Side-chain swaps in a minibinder against RNA polymerase subunit sigma-24

The target was bacterial RNA polymerase subunit sigma-24, with this sequence: MDEHDAIEKCQKGELEHFSVLYEEYFQKIYNFLYYRTFHKETAEDITSKTFIKALEKIGTFEEGKGTFSAWIYRIARNTLFDHWRVSKETVDIEEVWEIGESDKVEEGLDLKEDIGKAQKYLKKLPKDQRDVVLMRVWDELSYKEIADITGKSEGACKVMFSRVINKLRKEI

The starting minibinder was: MTKRELYIGFIFIAQGLSLEEAAKALANYEYGDVDAWDKLTKEERKEYKKKALEYMREFIKKLKENPEELID

Predicted complex (target, then binder):
Amino acid sequence: MDEHDAIEKCQKGELEHFSVLYEEYFQKIYNFLYYRTFHKETAEDITSKTFIKALEKIGTFEEGKGTFSAWIYRIARNTLFDHWRVSKETVDIEEVWEIGESDKVEEGLDLKEDIGKAQKYLKKLPKDQRDVVLMRVWDELSYKEIADITGKSEGACKVMFSRVINKLRKEI
Amino acid sequence: MTKRELYIGFIFIAQGLSLEEAAKALANYEYGDVDAWDKLTKEERKEYKKKALEYMREFIKKLKENPEELID
């Protein structure tokens, strides 16, 4: 059973077919959340909440208004933002992670300094710009998919990514 | 180094990961298993630390030399 058929059957109340959608998207959604939280139990919890919400809301999905992929990523993203709202939203400068002190990097002072400058800039990005960067770079989503997920235009997402790269070059 | 590998180095920097955290993320990503790092030997973990650092180094190098190749 393909994705389209599973969606239609779920929308008609045959919810046993939701397992097709769960199996197709579980690893993608879990990875999206794990590589934003870096905590297995948190990612598992938010993943479960995402799929519960997706099951509850599948009757509202409209294929003509976007892909199911973009729709379920939007639910995951919103569920993650809800999670961040009850914890510290931004990492304070004092919680900045550094390249490991105990590791013998071949050379390191110039590289460590450049990485630190880059990290400092990237931590101060507005949340929506960081999100676009992560979706493009880590999740390998197209700018069209990112636009559908975020509600931004495809061109705005491209400009945001280009600006981040160009500014980052200037900072190091 | 592929564009994907440069982007992996970029994400490790962007997320503020320590070298150990980056190595863990890389191992788990490459095996497709979020428990993979915990199953690795000390020597395998050391190799993933070297690999994660190389990805970050190569991203910084590309950013300095020709950032246009990172934009797409």
């Amino acid at each position: 059973m393909d994705e389209h058929d599973a969606i239609e059957k779920c929308q008609k109340g045959e919810l046993e077919h939701f397992s097709v959608l769960y199996e197709e998207y579980f690893q993608k959604i879990y990875n999206f959340l794990y590589y934003r939280t870096f905590h297995k139990e948190t990612a598992e919890d938010i993943t479960s909440k995402t799929f519960i919400k997706a099951l509850e809301k599948i009757g509202t999905f409209e294929e003509g208004k976007g892909t199911f992929s973009a729709w379920i990523y939007r639910i995951a993203r919103n569920t993650l933002f809800d999670h961040w709202r009850v914890s510290k939203e931004t990492v304070d400068i004092e919680e900045v992670w550094e390249i490991g002190e105990s590791d013998k990097v071949e050379e390191g002072l110039d590289l460590k300094e450049d990485i630190g400058k880059a990290q400092k800039y990237l931590k101060k990005l507005p949340k929506d710009q960081r999100d676009v960067v992560l979706m493009r770079v880590w999740d390998e989503l197209s700018y069209k998919e990112i636009a559908d997920i975020t509600g931004k235009s495809e061109g705005a997402c491209k400009v945001m990514f280009s600006r981040v790269i160009n500014k980052l070059r200037k900072e190091i | 180094m592929t564009k994907r590998e440069l982007y992996i180095g970029f994400i490790f920097i962007a997320q503020g990961l320590s070298l150990e955290e980056a190595a863990k993320a890389l191992a788990n990503y490459e095996y497709g298993d979020v428990d993979a790092w915990d199953k690795l030997t000390k020597e395998e973990r050391k190799e993933y630390k070297k690999k994660a650092l190389e990805y970050m180094r190569e991203f910084i190098k590309k950013l300095k030399e020709n950032p246009e190749e990172l934009i797409d």

All structures and binding effects described here came from computational prediction, not from experiment.

The first design swapped binder Phe12 to Trp and Leu53 to Lys. Phe12 had grazed target Gln119 and Trp138, and Leu53 had grazed Leu111. This binder was predicted to bind far more weakly than the starting design, which remained the reference. Lys53 formed a salt bridge with target Asp103, while Trp12 only brushed Gln119. Extra bulk or a charge near hydrophobic Leu111 may have hurt, but the swaps were not separated.

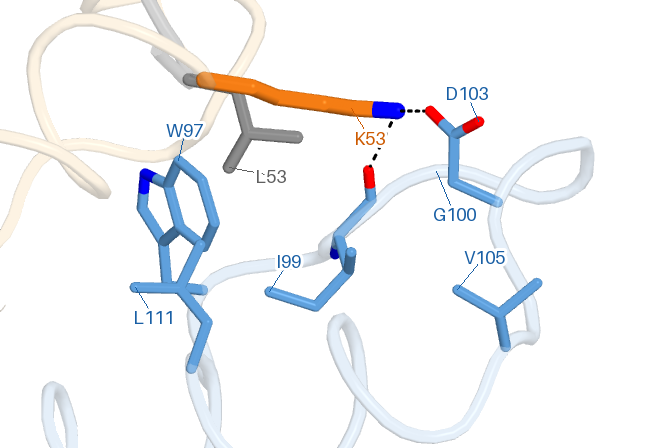
Leu53 to Lys near target Asp103 and Leu111, with the old side chain gray, the new one orange and target residues blue. Here and below, any dashes link polar atoms that lie close in one sampled model; the text goes by what most predictions agree on, which may be fewer bonds.

Next came Glu21 to Gln, at a binder position without steady target contact, and Leu63 to Val, in helix 4 against target Leu168, Arg169 and Ile172. Predicted affinity improved, and this design became the reference. Val63 kept the same partners and Gln21 just reached target Trp97, so the contacts do little to explain the gain.

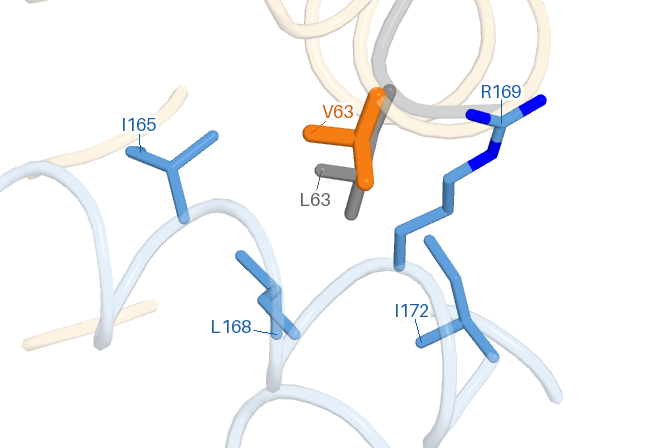
Leu63 to Val beside target Leu168, Arg169 and Ile172.

In binder helix 1, Ile11 went to Ala and Gln15 to Ser. Ile11 had lain against target Leu134, Val137 and Trp138; Gln15 had touched Phe38 and Leu134 and hydrogen-bonded to Arg130 and the Tyr35 backbone. One would expect this variant to bind more tightly than the reference, and both swaps were carried forward. Ala11 still met target Val137 and Trp138, while Ser15 kept Phe38 and hydrogen-bonded to Trp138. Smaller side chains may have let the helix seat better.

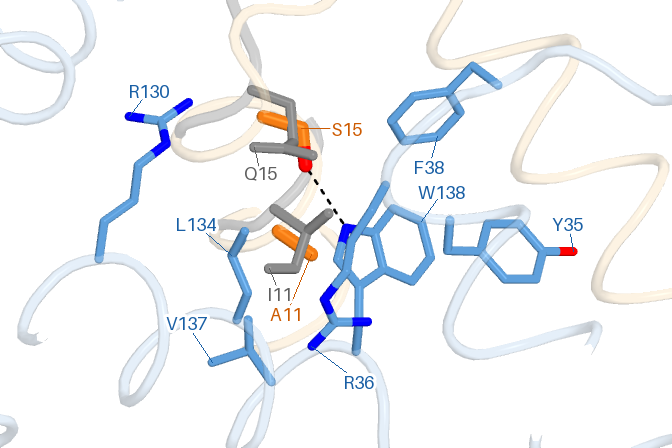
Gln15 to Ser and Ile11 to Ala among target Phe38, Leu134, Val137 and Trp138.

The following design changed binder Tyr29 to Trp and Leu53 to Met. Tyr29 had met target Tyr35 through packing and a backbone hydrogen bond, and Leu53 now lay against target Ile99 and Leu111. Introducing the pair left predicted affinity about the same, and the reference stood. Trp29 preserved both Tyr35 interactions, and Met53 kept Leu111 while trading Ile99 for Trp97, apparently a like-for-like exchange.

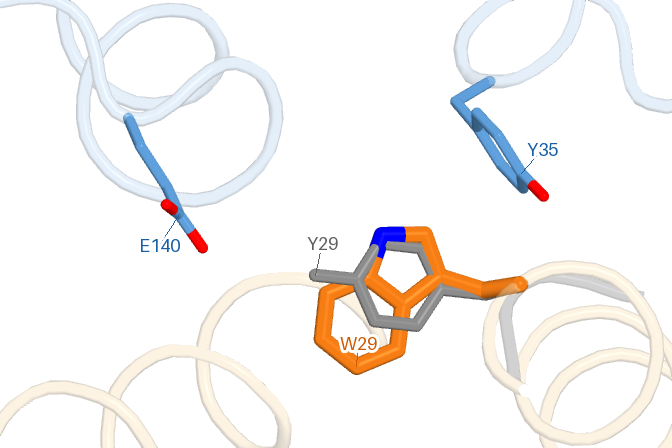
Tyr29 to Trp near target Tyr35 and Glu140.

Gly32 to Asn altered a binder loop residue with no steady target contact. When it was introduced, modelled binding improved, giving a new reference. Asn32 rested against target Gln27 and hydrogen-bonded to Asn31. The amide probably helped by reaching polar partners that glycine could not.

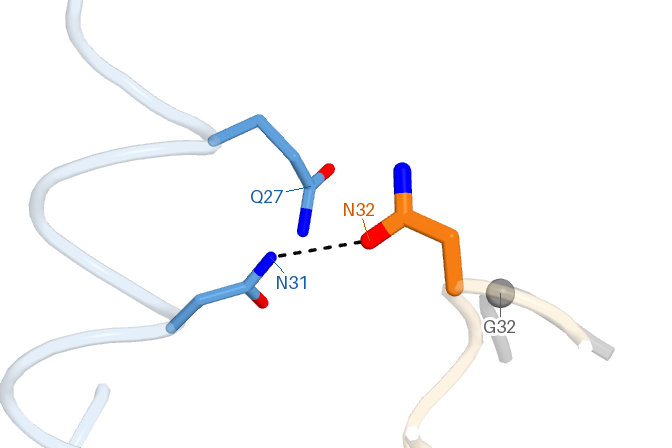
Gly32 to Asn beside target Gln27 and Asn31.

Phe10 to Leu changed a binder residue nestled among target Leu122, Val133, Val137, Phe161, Ile165 and Leu168. The resulting complex was predicted to be less tight than the reference, so Phe10 stayed. Leucine reached only target Val133 and Phe161, suggesting that this broad hydrophobic pocket needed the larger ring to fill it.

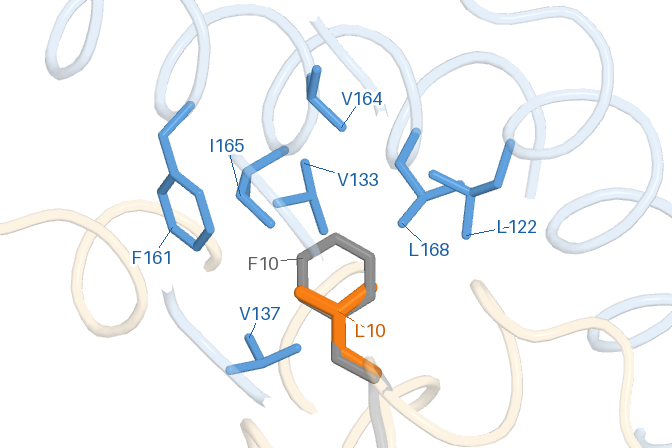
Phe10 to Leu among target Leu122, Val133, Val137, Phe161, Ile165 and Leu168.

Another design combined binder Arg57 to His with Leu70 to Val. Arg57 had a salt bridge to target Glu107 and leaned on Leu111, while Leu70 touched Ile165. This binder was predicted to bind more weakly than the reference and was dropped. Both hydrophobic contacts survived, but the salt bridge did not. That loss, or the shorter side chain against target Ile165, could have been responsible.

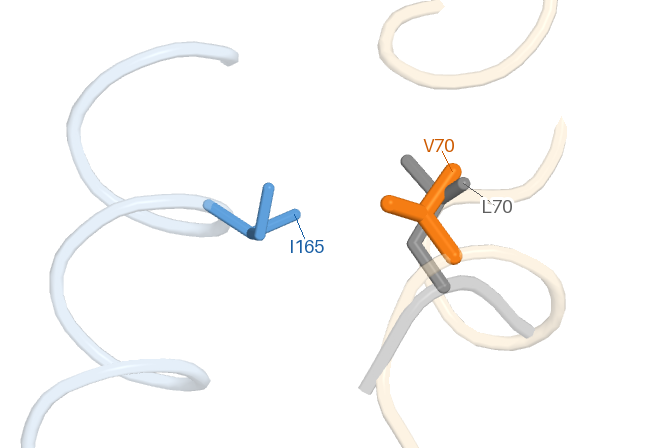
Leu70 to Val beside target Ile165.

Binder Tyr29 to Asn was then paired with Phe59 to Asp. In this reference, Tyr29 packed and hydrogen-bonded with target Tyr35 and Trp138, and also hydrogen-bonded to Glu140; Phe59 covered target Ile165 and Leu168. Predicted affinity fell sharply, and neither swap was kept. Asn29 merely skimmed target Asn31, and Asp59 had no steady partner. Both polar replacements gave up hydrophobic packing, and a carboxylate seems especially ill suited to isoleucine and leucine neighbours.

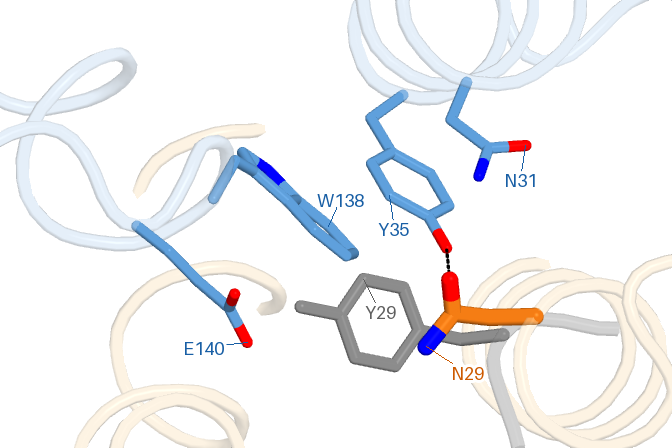
Tyr29 to Asn near target Asn31, Tyr35, Trp138 and Glu140.

The next swaps were binder Ser15 to Arg and Pro67 to Gly. Ser15 had touched target Phe38 and hydrogen-bonded to Trp138, and loop residue Pro67 had rested on Arg169. One would expect this variant to bind far more weakly than the reference, which was retained. Arg15 hydrogen-bonded to the backbone of target Tyr35 and Arg36, but binder Ala11 lost Val137 and Gly67 made only glancing contacts. Arginine may have displaced helix 1, or glycine may have loosened the loop.

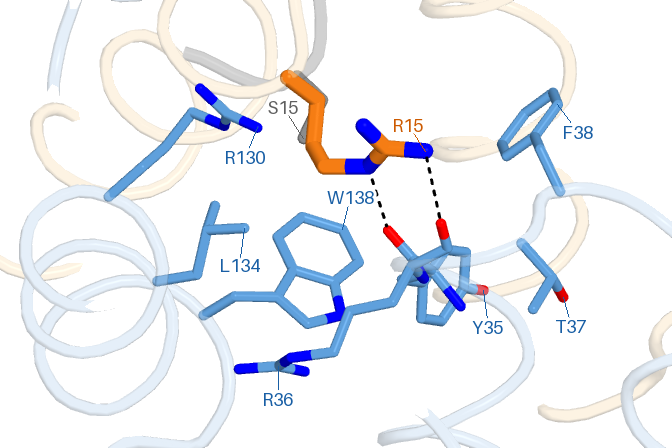
Ser15 to Arg among target Tyr35, Arg36, Phe38, Leu134 and Trp138.

Ile60 to Leu changed a residue of binder helix 4 that touched target Leu111, Asp114 and Ile172. Introducing it left computed affinity essentially unchanged, and Ile60 stayed. Leucine traded target Leu111 for Ile115 and kept the others, so the site seemed to accept either aliphatic shape.

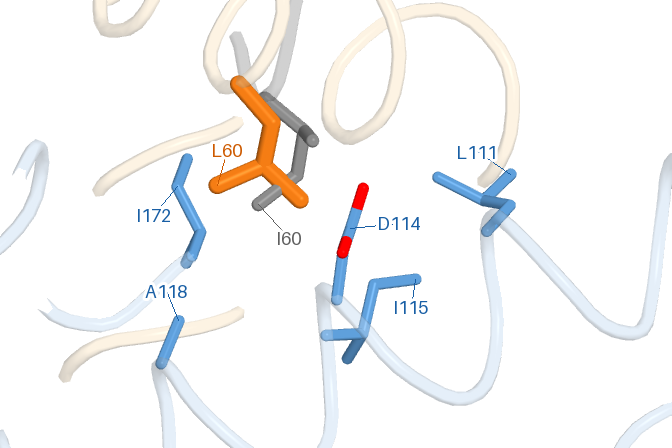
Ile60 to Leu among target Leu111, Asp114, Ile115 and Ile172.

Binder Ile13 to Val came with Ile71 to Phe. Ile13 had lain along target Ile115, Ala118 and Gln119; Ile71 had touched Ser162 and Ile165, with a backbone hydrogen bond to Tyr143. With these swaps, predicted binding weakened, and the reference held. Val13 no longer reached target Ile115, and Phe71 lacked the Tyr143 bond, while the salt bridge from binder Asp72 to target Lys158 also disappeared. Thinner packing or a shifted tail could account for the decline.

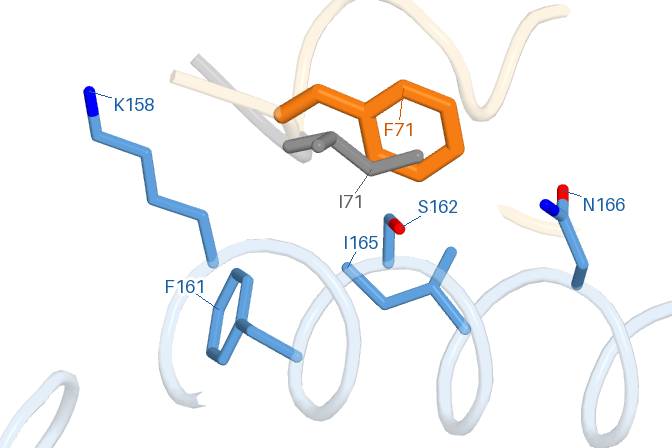
Ile71 to Phe near target Lys158, Ser162 and Ile165.

Val34 to Trp enlarged a binder loop residue set against target Tyr30, Tyr34 and Lys40. This complex was modelled as less tight than the reference, so valine remained. Trp34 met target Gln27 and Tyr30 but left Tyr34 and Lys40, and binder Tyr29 lost its hydrogen bonds to target Tyr35 and Trp138. The indole was probably too large and disturbed the neighbouring segment.

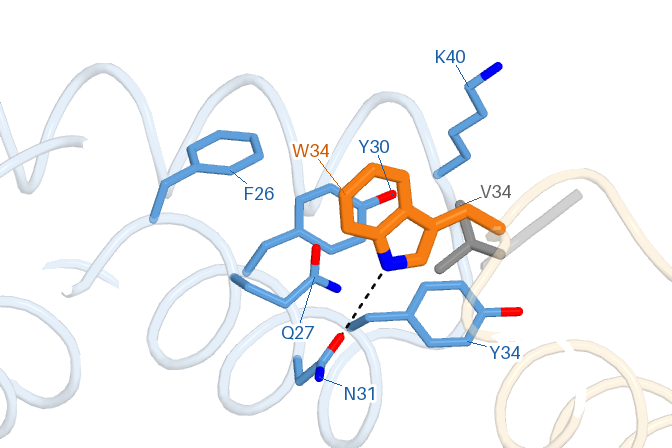
Val34 to Trp among target Gln27, Tyr30, Tyr34 and Lys40.

Binder Leu19, which touched target Trp97, then went to Trp, and Tyr29, with its links to target Tyr35, Trp138 and Glu140, went to Val. This binder was predicted to bind about as strongly as the reference and was not adopted. Trp19 added target Ile99, while Val29 kept only packing against Tyr35. The effects may have cancelled, or hydrophobic contact with Tyr35, shared by Tyr, Trp and Val but not Asn, may have sufficed at binder position 29.

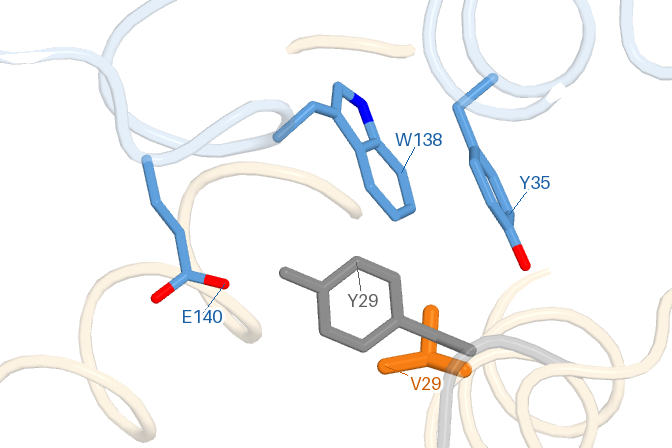
Tyr29 to Val near target Tyr35, Trp138 and Glu140.

Back in binder helix 1, Tyr7 to Ala was combined with Phe12 to Trp. Tyr7 had spanned target Arg136, Val137 and Phe161, and Phe12 now leaned on Trp138. Predicted affinity dropped steeply, leaving the reference in place. Ala7 retained only target Val137, Trp12 made marginal contacts, and binder Ser15 lost its bond to Trp138. Removing the tyrosine ring probably cost packing, although Trp12, present in both this design and the first, was also suspect.

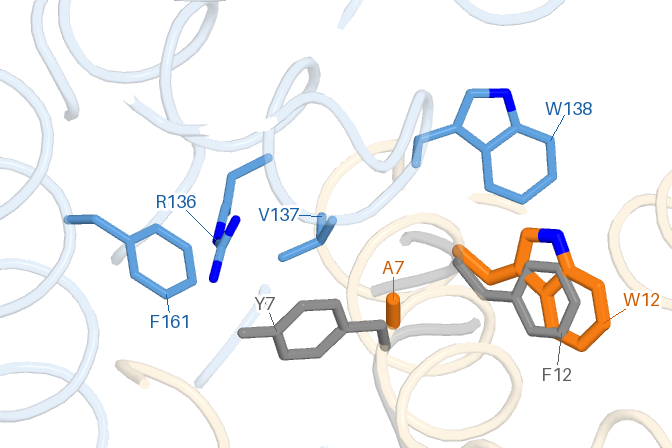
Tyr7 to Ala and Phe12 to Trp near target Arg136, Val137, Trp138 and Phe161.

In the same helix, Ile8 went to Leu and Phe12 to Ala. Ile8 had no steady target contact in the reference, whereas Phe12 touched target Trp138. One would expect this variant to bind more tightly, and it became the reference. Leu8 settled against target Trp138, which Ala12 only grazed. Leucine may have taken over that contact with less crowding, though neither swap was tested alone.

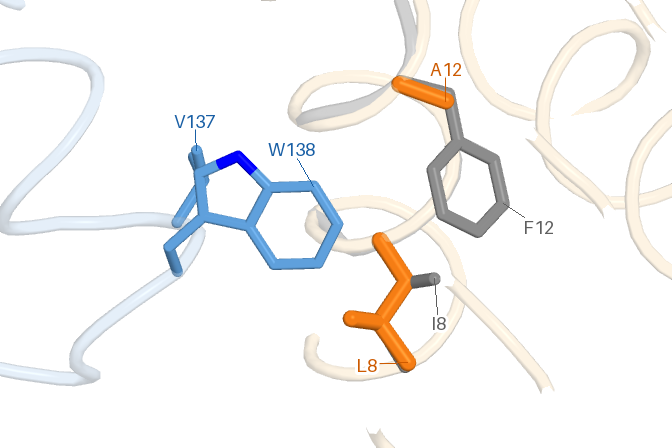
Phe12 to Ala and Ile8 to Leu beside target Val137 and Trp138.

That design was the best overall, with a confidently modelled interface and predicted binding far better than at the start. It carried Leu8, Ala11, Ala12, Ser15, Gln21, Asn32 and Val63, giving this sequence: MTKRELYLGFAAIASGLSLEQAAKALANYEYNDVDAWDKLTKEERKEYKKKALEYMREFIKKVKENPEELID

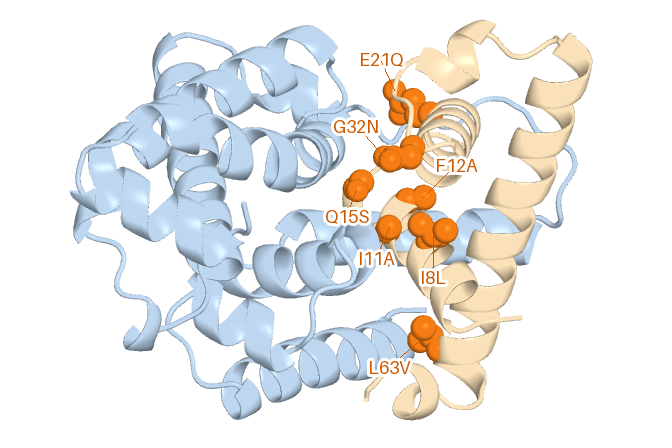
The final complex, with the target pale blue, the binder pale orange and side chains that differ from the start as orange spheres.

For this target, the predictions favor a large aromatic at binder position 10, filling the pocket around target Val133, Phe161 and Leu168. Less directly, since the swaps came in pairs, they favor keeping binder Tyr7 over target Val137 and Phe161, Phe59 over Ile165 and Leu168, and Ile13 against Ile115. Around target Trp138 they favor binder Leu8 with small residues at 11, 12 and 15. Binder position 29 appears to need a hydrophobic surface for target Tyr35, position 32 a polar group such as asparagine for Asn31, and position 34 a compact side chain. Modest aliphatic residues suit binder positions 60 and 63 near target Ile172.

The predictions argue against shrinking binder Phe10 or putting tryptophan at 34 and, more tentatively, against bulk at 12 or 15 and charges at 53 or 59. New salt bridges and hydrogen bonds also appeared in designs predicted to bind much more weakly, so they are best added where the hydrophobic packing stays intact.